# Mutations in a nanobody designed against a bacterial EthD family reductase

The starting design is a 124-residue nanobody (VHH) that meets its target, a bacterial EthD family reductase, mainly through CDR3.

Target sequence: SGAEPTIVLNVLYNEPSDPDAFERYYAETHLPLVDKIAGISRAVLTKGLPGPDGSKPPFYRTAQIFFADAAQMAASMGSPEGAAA

Starting nanobody: QVQLVESGGGSVQAGGSLRLSCAASGSTSRIRTYAWFRQAPGKGREGVAVIADGRAYADAVKGRFTISQDNAKNTLYLQMNSLKPEDTAMYYCAAARYVLINDIPYRARFYTYWGQGTQVTVSS

Numbering is sequential along each chain and follows no antibody scheme. All structures and binding changes here are computed predictions, not experimental observations.

Binder V99 and I101 pair backbone to backbone with the target strand spanning A43 to K47, flanked by binder Y98, L100 and N102. Binder R107, R109 and F110 rest on the target helix running through E23 to L31. Binder D53 and D103 form salt bridges with target R42 and R61, respectively.

## Round 1: V99L

Relative to the starting design, V99L is predicted to disfavor complex formation. Binder V99 packs against target V44 while hydrogen-bonding to the backbone of A43 and L45. The variant cannot be placed reliably; leucine's weaker preference for strands may contribute.

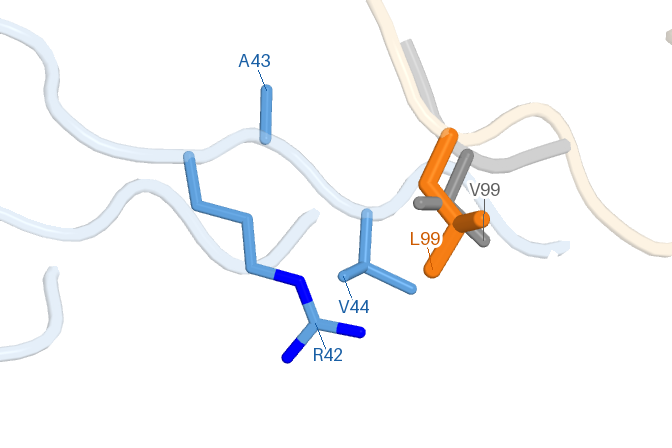
V99L overlaid on the earlier pose near target R42, A43 and V44, with the old side chain gray, the new one orange and target residues blue. Only one of the repeated predictions is pictured each time, with dashes for its possible hydrogen bonds; only those that persist from model to model count as bonds in the text.

## Round 2: D53W+R109W

Computationally, the binder carrying D53W+R109W binds less favorably than the current lead, still the starting design. Binder D53 in CDR2 pairs with target R42, and binder R109 with target E28. Tryptophans can form neither salt bridge, but with no dependable pose, neither mutation can be singled out.

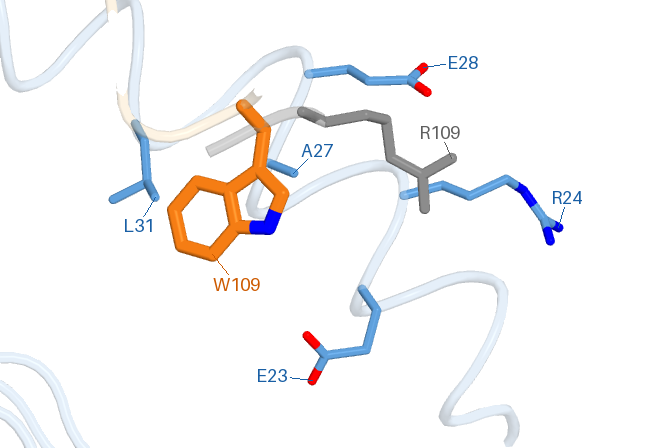
R109W with target E23, R24, A27, E28 and L31.

## Round 3: R32Y

R32Y is a predicted loss for binding. Binder R32, in CDR1, hydrogen-bonds to the backbone of target S41. A rigid tyrosine may not reproduce that reach, although the variant's placement is uncertain.

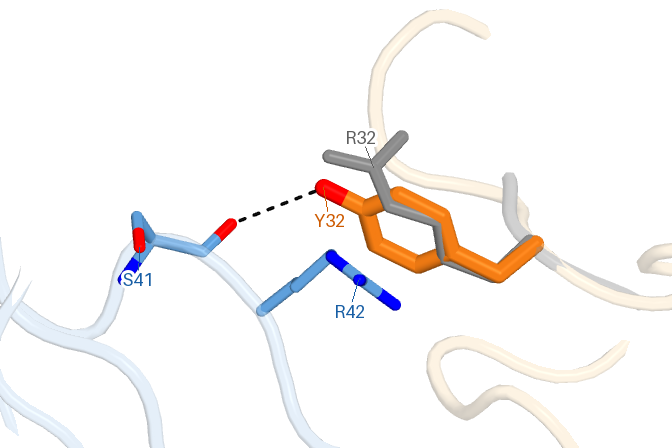
R32Y beside target S41 and R42.

## Round 4: R107Y

In the model, R107Y seems to disfavor complex formation. Binder R107 lies against target E23 on an acidic stretch of helix. No clear binding mode emerges for tyrosine, which perhaps lacks a helpful positive charge.

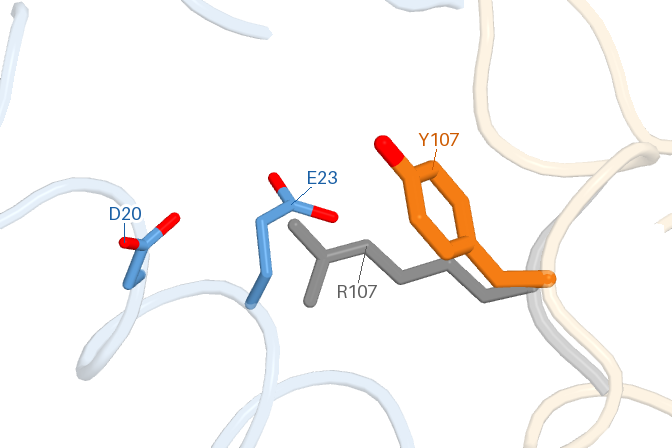
R107Y overlaid on the earlier pose near target D20 and E23.

## Round 5: Y98I

The Y98I binder is computed to bind less well than the current lead. Binder Y98 packs against target L31, D35 and L45 and hydrogen-bonds to D35 and the L31 backbone. The variant's pose is unresolved, but isoleucine plausibly covers too little of this surface.

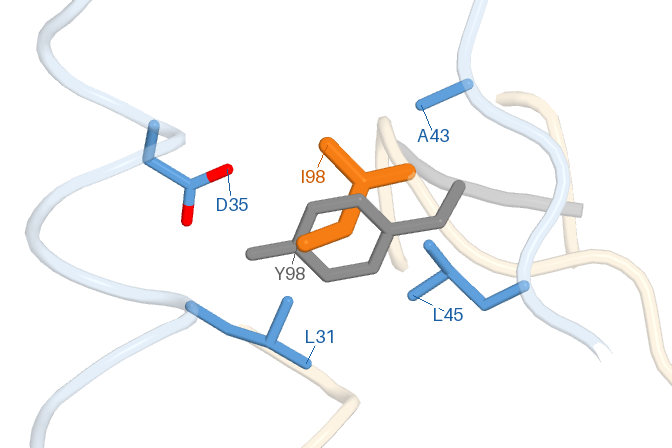
Y98I overlaid on the earlier pose among target L31, D35, A43 and L45.

## Round 6: R107H

R107H is an expected loss for binding. Histidine is shorter than arginine and mostly uncharged, so it may be a poorer neighbor for target E23. The model settles on no placement that could confirm this.

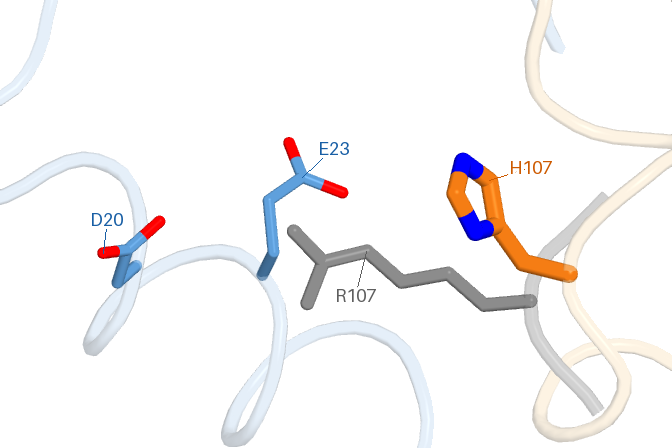
R107H near target D20 and E23.

## Round 7: V99W

Against the current lead, V99W is predicted to disfavor the complex. The valine's strand pairing and contact with target V44 give way to an ill-defined pose. Together with V99L, this suggests that extra hydrophobic bulk does not suit the site.

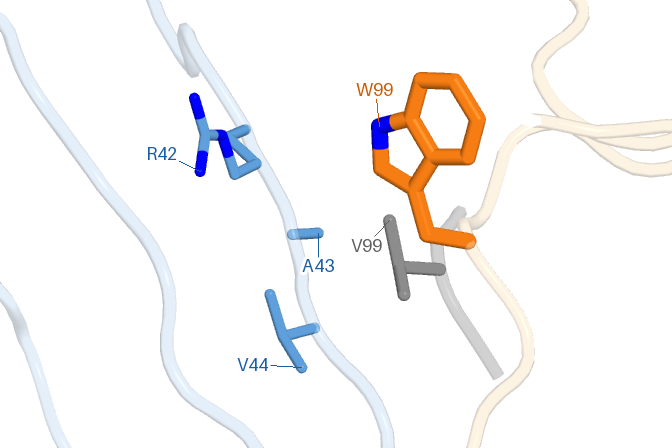
V99W beside target R42, A43 and V44.

## Round 8: V99E

Computationally, the V99E binder binds more favorably and becomes the current lead. Binder E99 keeps the backbone pairing and the packing on target V44, and adds a salt bridge to target R42, which binder D53 relinquishes. Binder R30 gains a hydrogen bond to the target I40 backbone, while binder D103 is no longer close to the like-charged target E23. Charge complementarity probably supplies what leucine and tryptophan could not.

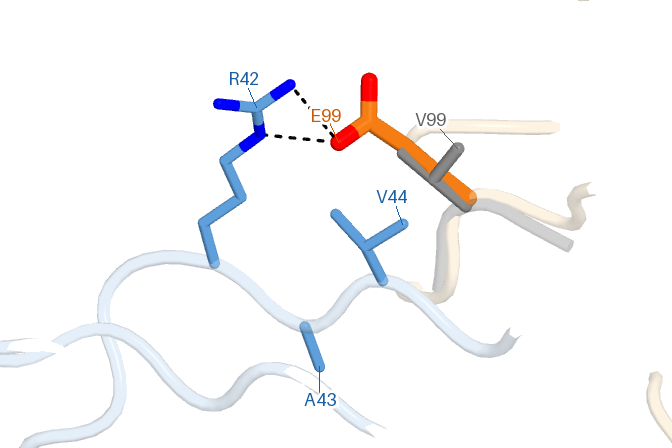
V99E with target R42, A43 and V44.

## Round 9: D103N+F110N

D103N+F110N is a large predicted loss for binding. Binder D103 forms a salt bridge with target R61, and binder F110 packs on target L31. The asparagines remove a charge and a hydrophobic ring at once, and the variant has no trustworthy pose, so their effects cannot be separated.

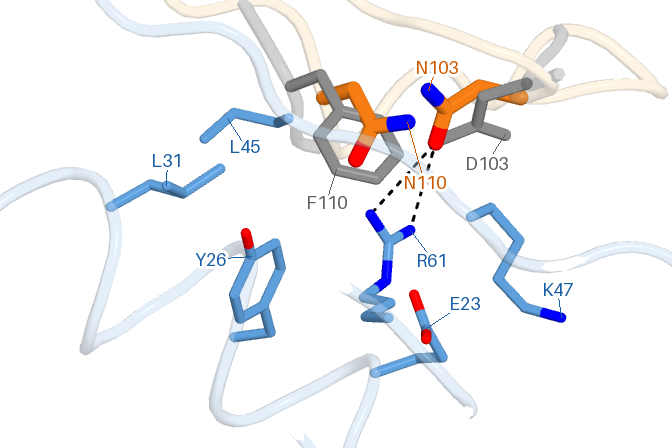
D103N+F110N with target E23, Y26, L31, L45, K47 and R61.

## Round 10: R109P

R109P seems to leave modelled complex formation essentially unaffected, and is not carried forward. In the current lead, binder R109 only grazes target A27; proline rests against target E28 instead. The arginine apparently contributes little here.

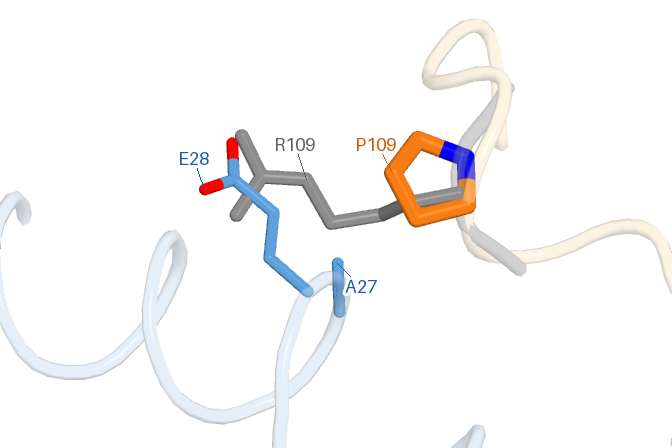
R109P near target A27 and E28, with the old binder overlaid on the new pose.

## Round 11: Y98R+N102H

The binder carrying Y98R+N102H is computed to bind far less favorably than the current lead. Binder Y98 covers target L31, D35, A43 and L45, while binder N102 hydrogen-bonds to the target K47 backbone and packs on K47 and L49. The variant cannot be docked with confidence. Either a charge in the largely hydrophobic site at 98 or a ring at 102 could be responsible.

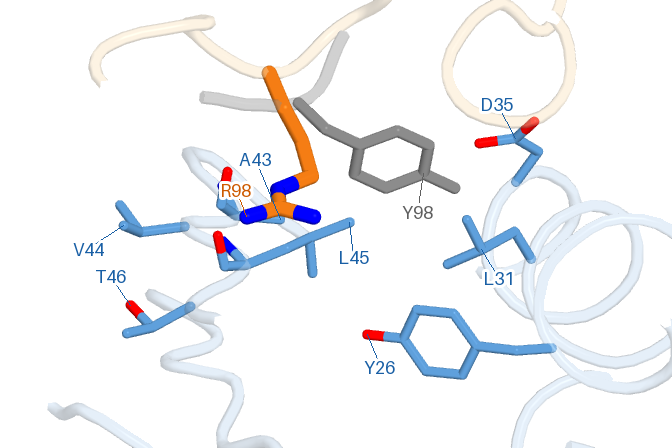
Y98R overlaid on the earlier pose near target Y26, L31, D35 and A43 to T46.

## Round 12: L100F

L100F is a predicted gain for binding and joins V99E in the current lead. Both leucine and phenylalanine pack on target L45, but the broader ring may cover it better. Nearby, binder D103 gains contact with target K47, and binder F110 with target A27.

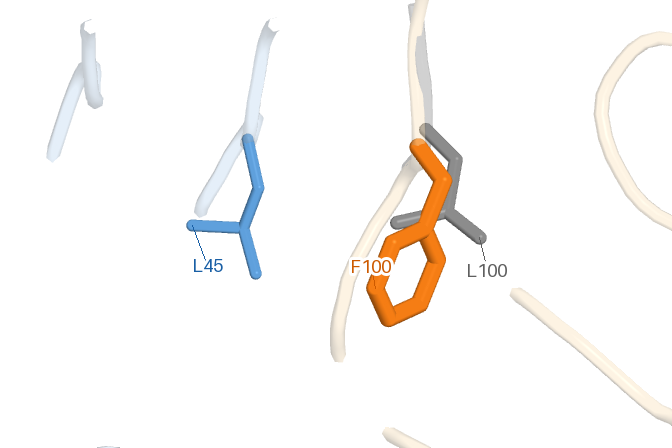
L100F against target L45.

## Round 13: N102I

Relative to the current lead, N102I is predicted to strongly disfavor complex formation. Binder N102 lies against target K47 and L49 and hydrogen-bonds to the K47 backbone. Isoleucine yields no reliable pose, suggesting that asparagine's compact polar side chain or its backbone preferences matter here.

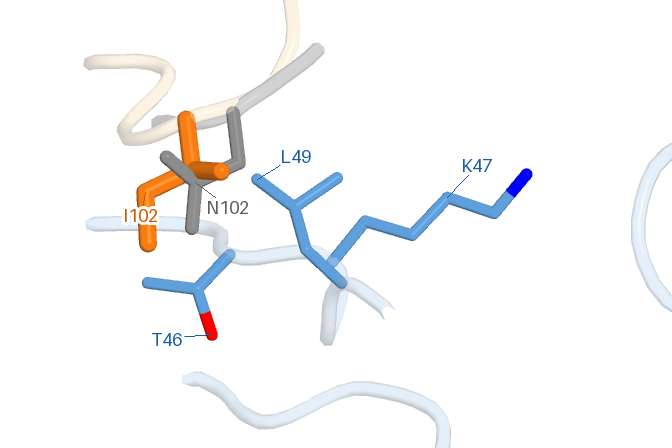
N102I near target T46, K47 and L49.

## Round 14: R109K

Computationally, the R109K binder binds comparably to the current lead, which is retained. Lysine packs on target A27 and E28, just as arginine does in this lead. Like R109P, the result points to a tolerant position.

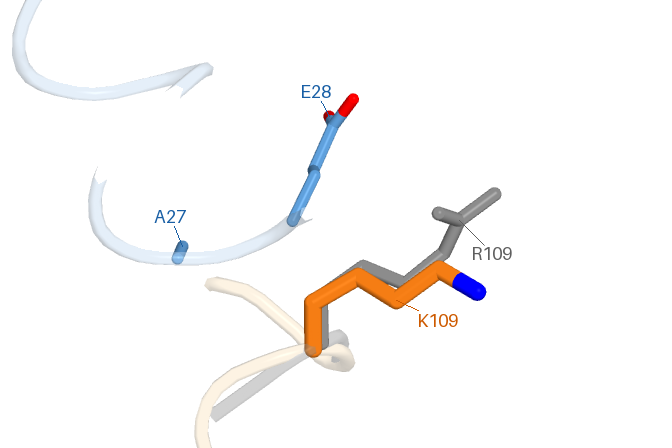
R109K beside target A27 and E28.

## Round 15: Y98W+I101Y

Y98W+I101Y is an expected gain for binding, and both mutations enter the current lead. Binder W98 loses the tyrosine's hydrogen bonds but still packs on target L31, V34, D35, A43 and L45. Binder Y101 preserves the isoleucine's strand pairing and its contacts with target V44 and T46. Binder R97 now forms a salt bridge with target D35 and touches target I40. Larger rings may fill these sites better, but neither mutation can be credited alone.

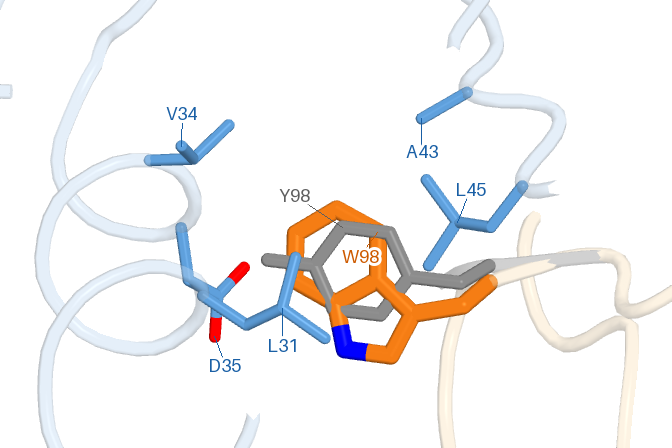
Y98W among target L31, V34, D35, A43 and L45.

## Round 16: F110R

In the model, F110R strongly disfavors complex formation. Binder F110 packs on target A27 and L31; arginine abandons both, forming a salt bridge with target E23 but approaching the positively charged target R61. Binder R107 also loses contact with E23. The new ion pair apparently cannot offset the lost packing and likely repulsion.

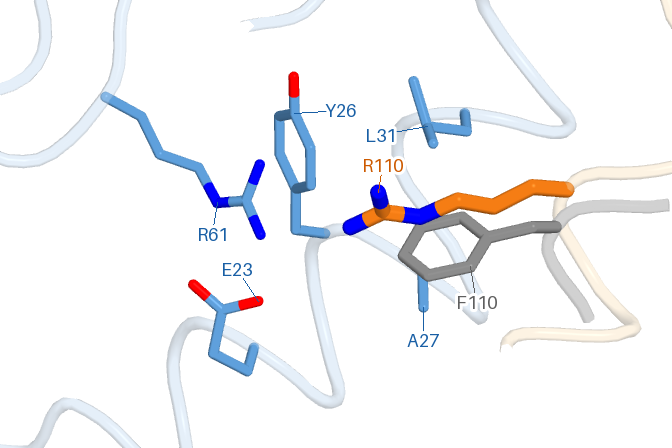
F110R with target E23, Y26, A27, L31 and R61.

## Round 17: Y101S

The Y101S binder is computed to bind less favorably than the current lead. Serine keeps the backbone bonds to target L45 and K47 and still touches T46, but no longer reaches V44. This suggests that side-chain coverage adds to strand pairing, though it does not show that tyrosine outperforms the original isoleucine.

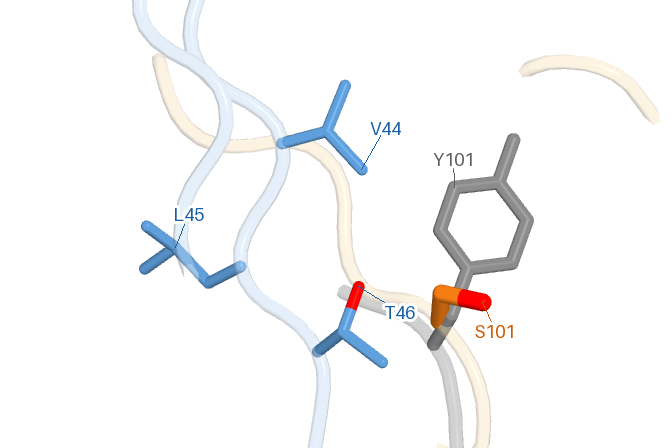
Y101S over target V44, L45 and T46.

## Round 18: R97K+R107I

R97K+R107I is a predicted loss for binding. Binder K97 retains the salt bridge to target D35 but loses the arginine's packing and hydrogen bond with target I40. Binder I107 leaves target E23 and merely brushes A27. Either change could account for the result.

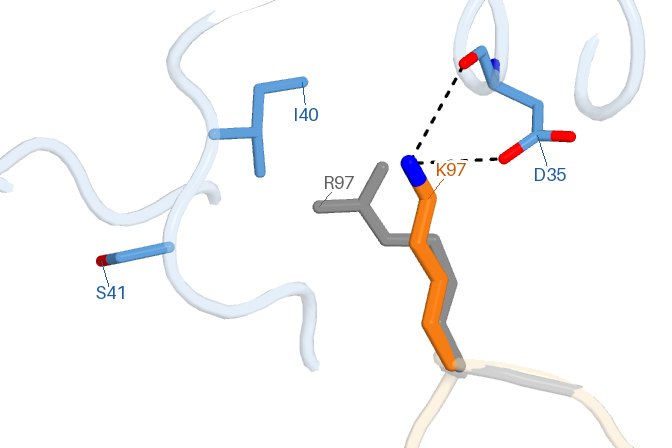
R97K near target D35, I40 and S41.

## The final design

The best design overall carries Y98W+V99E+L100F+I101Y. It is predicted to bind far better than the starting nanobody, with a confidently modelled interface.

Final nanobody: QVQLVESGGGSVQAGGSLRLSCAASGSTSRIRTYAWFRQAPGKGREGVAVIADGRAYADAVKGRFTISQDNAKNTLYLQMNSLKPEDTAMYYCAAARWEFYNDIPYRARFYTYWGQGTQVTVSS

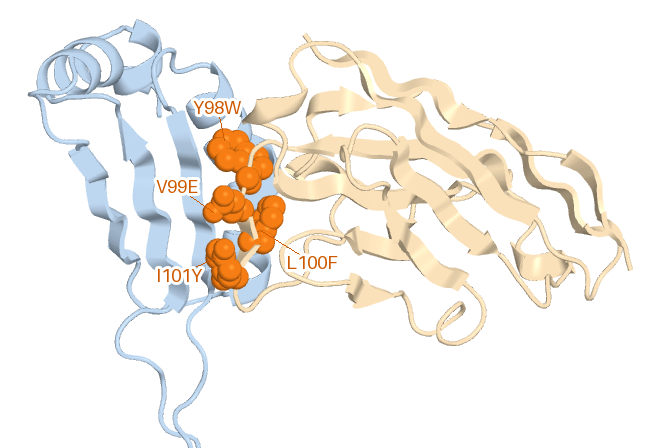
The final complex, with the target pale blue, the binder pale orange and the side chains that differ from the start as orange spheres.

## What this target wants from a binder

The predictions favor a CDR3 that pairs with the target strand from A43 to K47 through the backbone of binder positions 99 and 101. Glutamate suits 99, where it meets target R42, whereas leucine and tryptophan fare poorly. Aromatic residues are favored around it: at 98, over the patch around target L31 and V34; at 100, against target L45; and at 101, across target V44 and T46. The preference for W98 and Y101 over the original residues rests on their joint result.

The models also favor keeping binder N102 against target K47 and L49, F110 on target A27 and L31, and R107 beside target E23. Binder R97 and D103 form salt bridges with target D35 and R61, though neither was mutated alone. Position 109 accepts lysine or proline with little predicted change.

The changes to avoid, by these predictions, are shrinking the side chain at 98 or 101, placing isoleucine at 102, removing the charge at 107, putting tyrosine at 32, and trading the hydrophobic packing at 110 for a positive charge near target R61.